# Mutating an antibody against a DUF721 domain-containing protein

The target, a DUF721 domain-containing protein from the Patescibacteria group: MSLEPIRRFLPRAIQTAGIAEQVTAARVLFEAKQSLVRLWGEEKAAYVEMVSFAEGTLKIASRAGAALQELKMQTVRFQNDVNRVLGGKVVKKILLVNK

The starting antibody Fv, with heavy (H:) and light (L:) chains each numbered sequentially: VH: EVQLQQSGAELVRPGASVKLSCTASGFTFTSYDIHWVKQRPEQGLEWIGRIYPGLGDTRYAPKFQDKATITADTSSNTAYLQLSSLTSEDTAVYYCTRRLTFFIPAMAYWGQGTTLTVSS VL: DIQMTQTTSSLSASLGDRVTISCRASQDIYKNLNWYQQKPDGTVKLLIYYANKLHSGVPSRFSGSGSGTDYSLTISNLEQEDIATYFCQQTYKSPYTFGGGTKVEIK

Structure prediction before any mutation:
């Protein structure tokens, strides 16, 4: 699934002055999901929801406790892959919650 | 120690249904997929499908979509394989297996197998 | 569906021999290949996953290799307990499919 960032609809000048300094939460959630798919495939990635991003914290939820436990063991690898795609240390903390 | 204990051999008539069981111990039952595999005499192994007992989600090979129903009872740590409209083609040994991790699908642990014979 | 082919259905070898079993996929499976051992009594064990990763508790005389469509299992020093049938399996795409098996006997 593709959740293209809204920034493609914004003028270049606005993106340079404001949006480039504010990586949108929607972009972070999209790229985090794509990172999960690259690492573990689409079937099991579907068990994981990227809930929200605020103040450097990416909140991730799942009804599958085993998915959260395996993600907890892989937090650094996952966070680094997401930040690589985002072009900087945008995600600073990952919060894993049951839903 | 991870164990998958399967129910005993079954002898059934064509057209009937049967329900095979697989009781798990030594791990958190709700955390790992349980797969079912069919082996006919002198033939290879066929993947039937799997269940994730934590949520009850299933997936089947297309060949078995209308033949097999996989369920789980988390109160007894038991997975089930129900086979309907039995024919001689269903005569086989059936294995339950547990995958290695939530994300890695290699079948790390196997039950002892249950022999099903469909005979008139 | 991805077909898995083990062209050798049985082989005989002497104790101590190096034995190699081949497995071919009908398309690239990106190393999503597992090897299983089935003893004559029906007991099945995982040996190798992701083409070359040794499962815990499996003797180091077992090793796996390959990529793309061509994979192999090697037993470097055949022992009596290795009398079994060996199956490959792909887990890249559902339905997960197995090779036809290769029976190993001691002559």
């Amino acid at each position: 699934m593709s959740l293209e960032p809204i920034r493609r609809f914004l003028p270049r000048a606005i993106q340079t002055a404001g949006i480039a300094e504010q990586v949108t939460a929607a972009r972070v959630l999209f790229e985090a999901k794509q990172s999960l798919v690259r690492l573990w495939g689409e079937e099991k990635a579907a068990y994981v929801e990227m809930v929200s991003f605020a103040e450097g914290t990416l909140k991730i939820a799942s009804r599958a406790g085993a998915a959260l436990q395996e993600l907890k063991m892989q937090t650094v690898r996952f966070q680094n892959d997401v930040n690589r795609v985002l072009g900087g240390k945008v995600v600073k903390k990952i919060l894993l919650v049951n839903k | 120690e991870v164990q998958l204990q399967q129910s005993g051999a079954e002898l059934v008539r064509p057209g009937a249904s049967v329900k095979l069981s697989c009781t798990a111990s030594g791990f958190t039952f709700t955390s790992y997929d349980i797969h079912w595999v069919k082996q006919r005499p002198e033939q290879g192994l066929e993947w039937i499908g799997r269940i994730y007992p934590g949520l009850g989600d299933t997936r089947y090979a297309p060949k078995f979509q209308d033949k097999a129903t996989i369920t789980a009872d988390t109160s007894s740590n038991t997975a089930y394989l129900q086979l309907s409209s039995l024919t001689s083609e269903d005569t086989a040994v059936y294995y339950c297996t547990r995958r290695l991790t939530f994300f890695i699908p290699a079948m790390a642990y196997w039950g002892q197998g249950t022999t099903l014979t469909v005979s008139s | 569906d991805i077909q898995m082919t083990q062209t050798t259905s049985s082989l005989s070898a002497s104790l101590g021999d190096r034995v190699t079993i081949s497995c071919r996929a009908s398309q690239d499976i990106y190393k999503n290949l597992n090897w299983y051992q089935q003893k004559p009594d029906g007991t099945v064990k995982l040996l190798i996953y992701y083409a070359n990763k040794l499962h815990s508790g499996v003797p180091s005389r077992f090793s796996g290799s390959g990529s793309g469509t061509d994979y192999s299992l090697t037993i470097s020093n055949l022992e009596q307990e290795d009398i079994a049938t060996y199956f490959c399996q792909q887990t890249y795409k559902s339905p997960y499919t197995f090779g036809g098996g290769t029976k190993v006997e001691i002559k």

None of these antibodies was made or tested, so all structures and binding effects are predictions.

## 1. H:R59Y/H:F102G

This mutant is predicted to bind more weakly than the starting design, our running best. H:F102, in CDR-H3, lies against target residues K44, Y47, A64, A66 and A67, and its backbone hydrogen-bonds to E70. Glycine only grazes K44 and E70, and although H:F103 picks up Y47 and A66, that probably cannot replace the missing ring. In CDR-H2, tyrosine also loses most of H:R59's contact with target E43.

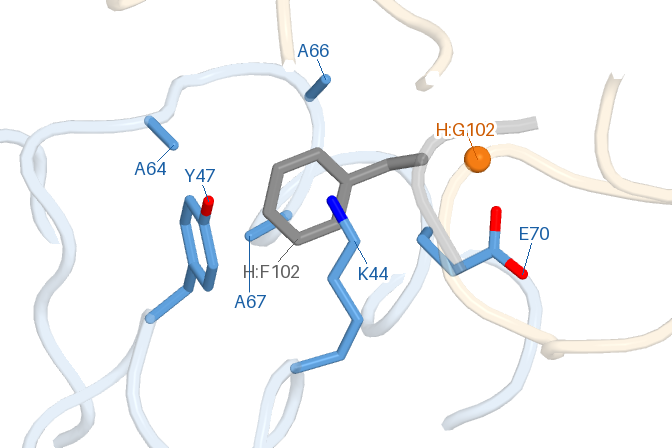
H:F102G near target K44, Y47, A64, A66, A67 and E70, with the old side chain gray, the new one orange and the target blue. These views use one predicted model apiece and draw its polar contacts as dashes; the description keeps to bonds found in a majority of the models.

## 2. H:R59T/H:T101D

Predicted binding is weaker with this pair. Threonine at H:59 gains a hydrogen bond to target E43, but aspartate at H:101 trades a hydrogen bond to target E70 for a negative charge beside that glutamate. Repulsion is the likely cost.

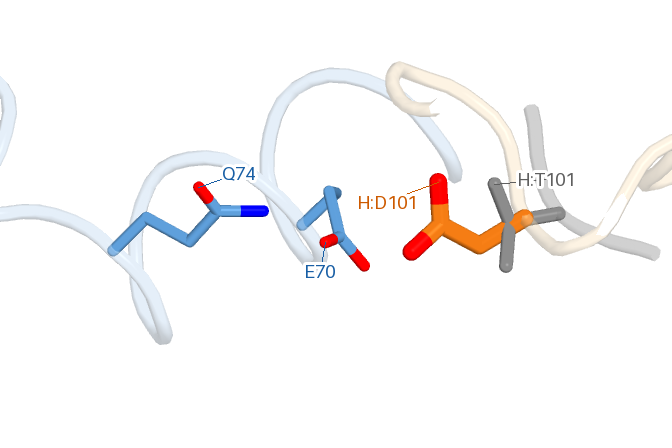
H:T101D with target E70 and Q74.

## 3. H:D33E/H:Y52F

By the score, this mutant is far inferior. In the running best, H:D33 of CDR-H1 forms a salt bridge with target K44, while H:Y52 of CDR-H2 rests on Y47 and A64. The mutations only lengthen an acid and remove a hydroxyl, yet no reliable pose emerges to show which matters.

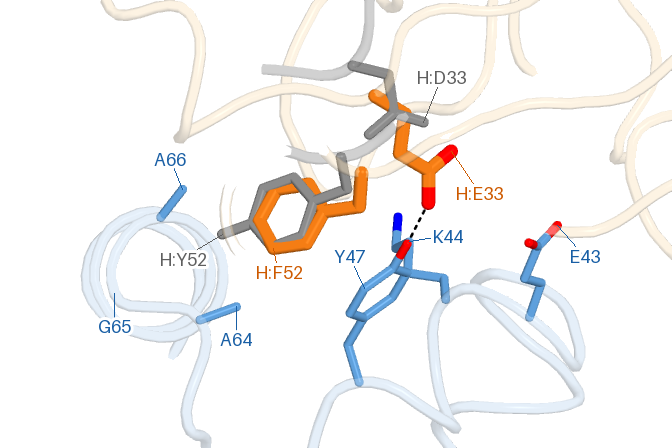
H:D33E/H:Y52F among target E43, K44, Y47, A64, G65 and A66.

## 4. H:D33Y/H:F103Y

The two tyrosines are computed to be highly unfavorable. One removes the charge that pairs with target K44. The other adds a hydroxyl to a ring that sits against target W40, K44, A67 and E70. The mutant's placement is uncertain, so either could be responsible.

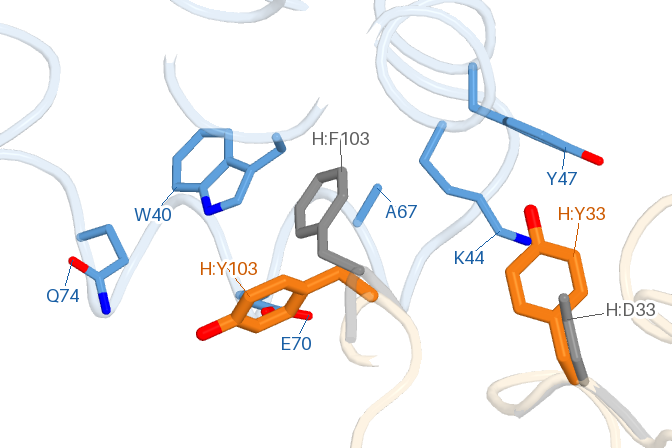
H:D33Y/H:F103Y laid onto the earlier design's pose, with target W40, K44, Y47, A67, E70 and Q74.

## 5. H:D33E/H:T101K

Here predicted binding is much weaker. Lysine could in principle pair with target E70, threonine's hydrogen-bond partner, but there is no trustworthy pose to check. H:D33E has now featured in two large drops, hinting that the K44 salt bridge depends on length as well as charge.

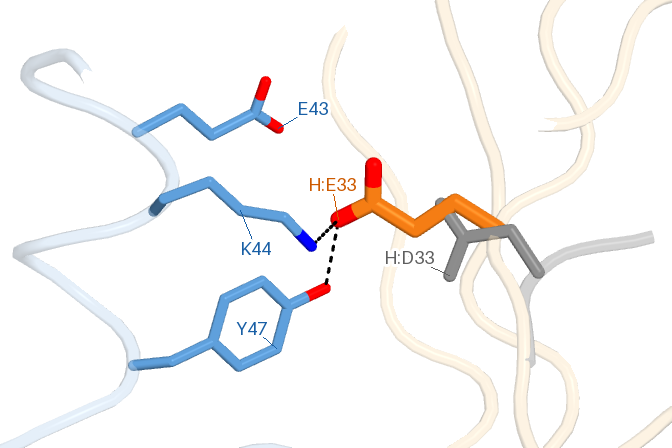
H:D33E beside target E43, K44 and Y47.

## 6. H:Y52M/H:F103W

This mutant is predicted to bind far more weakly. It replaces the ring against target Y47 and A64 with a flexible chain and enlarges the ring against W40. Lost packing and crowding are both plausible, but the complex is too uncertain to separate them.

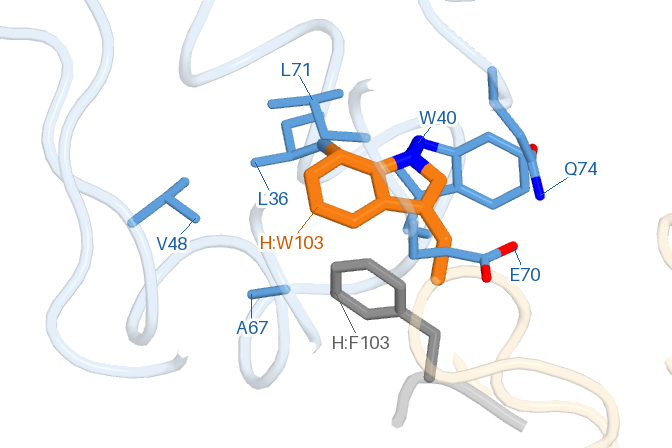
H:F103W among target L36, W40, V48, A67, E70, L71 and Q74.

## 7. H:Y52I/H:D57Y

These CDR-H2 mutations prove far inferior by the score and yield no dependable pose. Both original residues touch target Y47, H:Y52 through packing and H:D57 through a hydrogen bond as well. A branched aliphatic group and a bulky ring may fit poorly in their places.

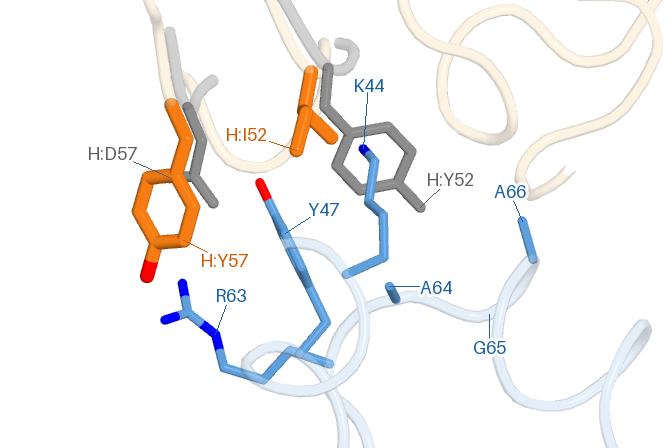
H:Y52I/H:D57Y laid onto the earlier design's pose, with target K44, Y47, R63, A64, G65 and A66.

## 8. H:R99W/H:F102Y

Predicted binding becomes much weaker. H:R99 holds a positive charge close to target K44, so replacing it might seem helpful. But tryptophan is bulky, and tyrosine adds a polar group to the closely surrounded H:F102 ring. Without a credible pose, the cause stays open.

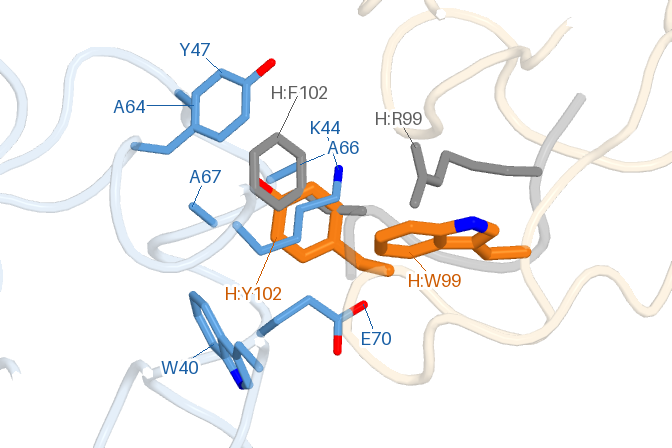
H:R99W/H:F102Y with target W40, K44, Y47, A64, A66, A67 and E70.

## 9. H:L55D/H:F102W

This combination is computed to be unfavorable. Aspartate hydrogen-bonds to target Y47 but gives up leucine's packing on Y47 and R63. Tryptophan reaches W40 while losing A64 and the backbone hydrogen bond to E70. H:Y52 also leaves A64, and a new salt bridge from H:R59 to target E42 apparently does not compensate.

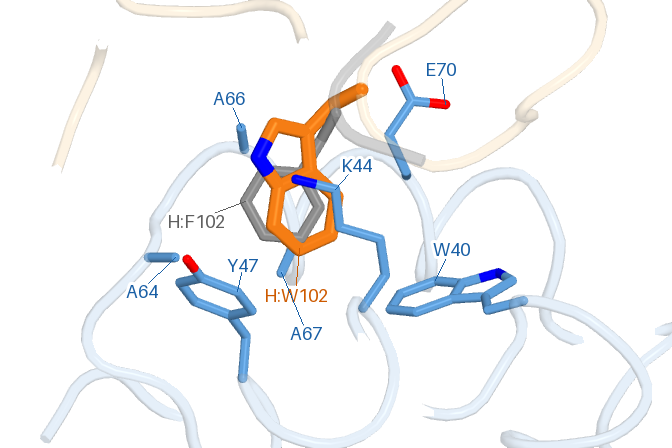
H:F102W against target W40, K44, Y47, A64, A66, A67 and E70.

## 10. H:D33M/H:F102V

The mutant is far inferior to the running best by the score. Methionine cannot form a salt bridge with target K44, and valine has much less surface than phenylalanine to offer Y47 and the nearby alanines. Both may contribute, though the pose is unresolved.

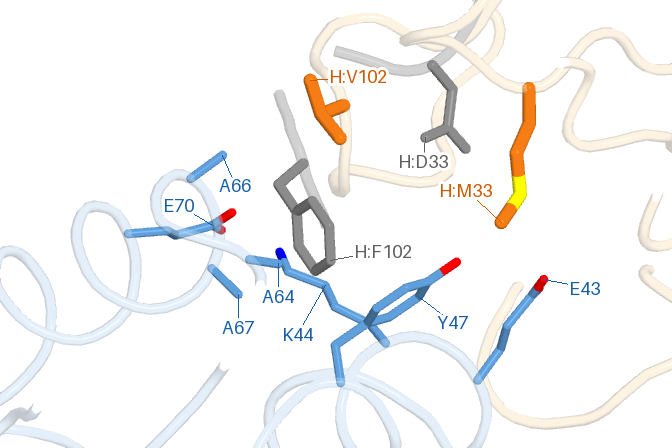
H:D33M/H:F102V with target E43, K44, Y47, A64, A66, A67 and E70.

## 11. H:S31N/H:F103L

This mutant is predicted to bind much more tightly and becomes the running best. In CDR-H1, asparagine settles against target A66, which serine only brushed. Leucine retains W40, K44 and E70, but loses A67 and the backbone hydrogen bond to E70.

The pose shifts, bringing H:Y52 onto A66 and H:F102 against E70. Meanwhile H:F102 leaves A64, and both it and H:T101 lose their hydrogen bonds to E70. The smaller leucine may let the loop seat more comfortably, but these contacts do not readily explain so large a gain, and neither mutation can be credited alone.

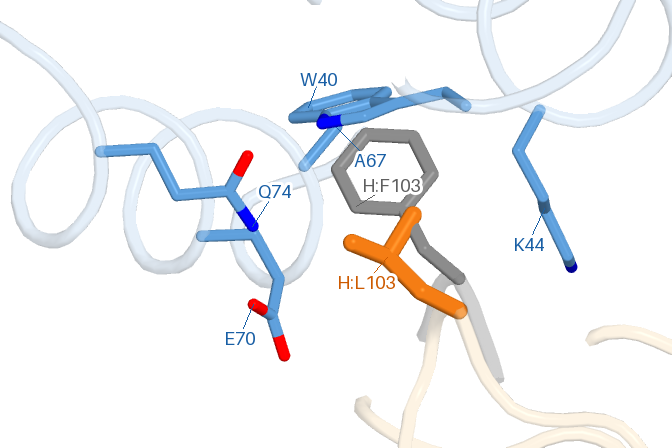
H:F103L with target W40, K44, A67, E70 and Q74.

## 12. H:R50L/H:R59L

Against the new running best, predicted binding is weaker. Both CDR-H2 arginines form salt bridges with target E43 in that design, and H:R50 also hydrogen-bonds to Y47. Leucines can do neither. The pose moves and H:R99 takes up a salt bridge with E43, seemingly an incomplete substitute.

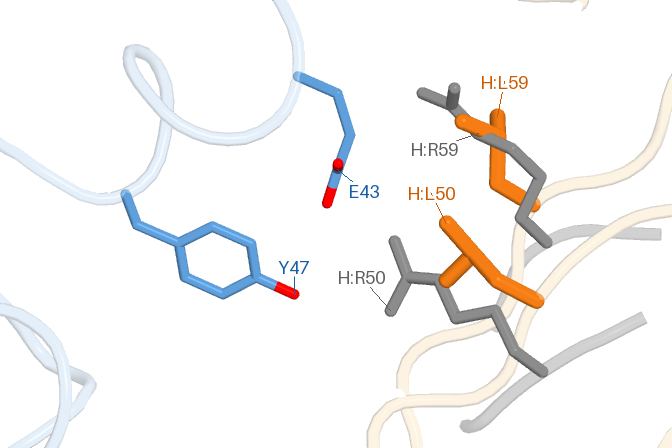
H:R50L/H:R59L near target E43 and Y47.

## 13. H:R50L/H:L103I

This pair is inferior by the score. H:R50L again removes the bonds to target E43 and Y47, and H:D57 stops packing on Y47. Isoleucine keeps W40 and E70 but loses K44. The shared mutation suggests that H:R50 is worth keeping despite its like charge near K44.

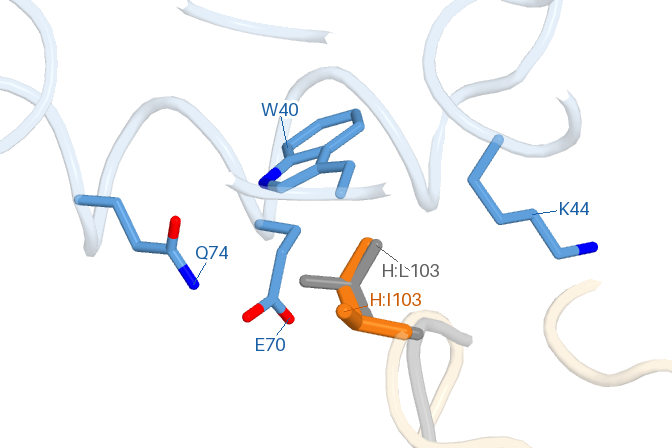
H:L103I with target W40, K44, E70 and Q74.

## 14. H:D33T/H:D57E

The result is computed to be strongly unfavorable, with no convincing pose. Threonine removes a negative charge near target E43 but also the salt bridge to K44, while glutamate lengthens the side chain that hydrogen-bonds to Y47. Every mutant lacking H:D33 has dropped steeply, though always alongside a second mutation.

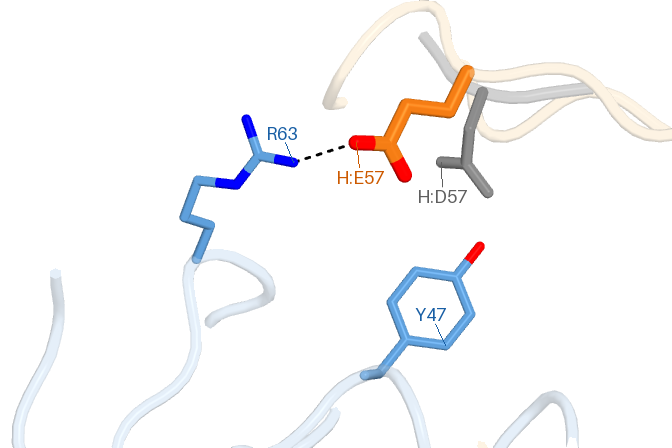
H:D57E beside target Y47 and R63.

## 15. H:R99T/H:T101G

Predicted binding is stronger, and both mutations join the running best. Threonine removes the positive charge near target K44 and makes no lasting contact itself. Glycine only skims E70, replacing a threonine that no longer had a steady partner.

As the pose shifts, H:F102 regains A64 and forms backbone hydrogen bonds to K44 and E70, while H:N31 leaves A66 and H:L55 leaves Y47. Less repulsion and a more flexible CDR-H3 could both contribute.

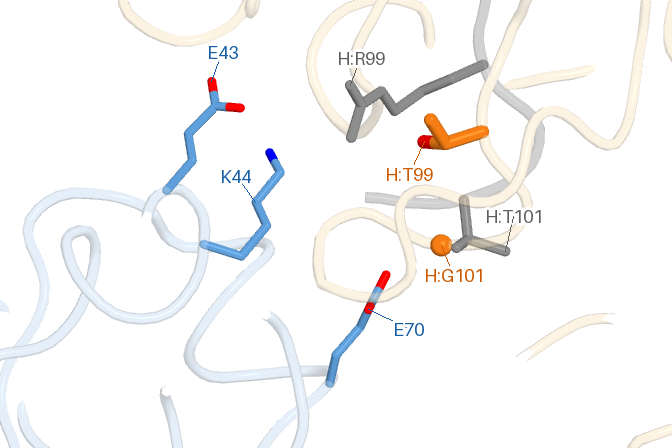
H:R99T/H:T101G near target E43, K44 and E70.

## What this target wants

The overall best carries H:S31N/H:R99T/H:T101G/H:F103L and is predicted to bind far more tightly than the start, with a confidently modelled interface.

Its sequence: VH: EVQLQQSGAELVRPGASVKLSCTASGFTFTNYDIHWVKQRPEQGLEWIGRIYPGLGDTRYAPKFQDKATITADTSSNTAYLQLSSLTSEDTAVYYCTRTLGFLIPAMAYWGQGTTLTVSS VL: DIQMTQTTSSLSASLGDRVTISCRASQDIYKNLNWYQQKPDGTVKLLIYYANKLHSGVPSRFSGSGSGTDYSLTISNLEQEDIATYFCQQTYKSPYTFGGGTKVEIK

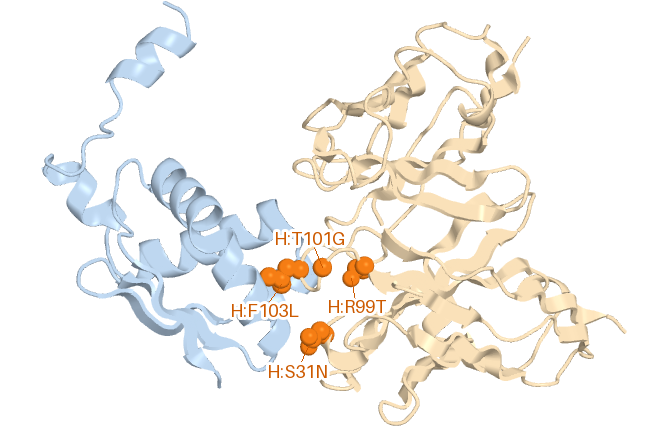
The final complex, with the target pale blue, the antibody pale orange and side chains that differ from the start as orange spheres.

The predictions favor complementary charges on the target's helical E43 and K44: arginine at H:50 for the glutamate and a short aspartate at H:33 for the lysine. H:R59 and L:Y96 also meet E43. Target Y47 takes packing from H:Y52 and a hydrogen bond from H:D57, which also pairs with R63 beside H:L55.

In CDR-H3, they favor phenylalanine at H:102 against target Y47, A64, A66 and A67, and leucine at H:103 against W40, A67, E70 and L71. Both backbones bond to E70, and small, uncharged residues suit H:99 and H:101. The unmutated light chain adds tyrosines L:Y30, L:Y50 and L:Y92 against target R38, L39 and V37.

The predictions discourage replacing H:D33, H:R50, H:Y52 or H:F102, enlarging H:103, and putting an acid beside target E70. Because every mutation came in a pair, these preferences are inferences rather than isolated effects.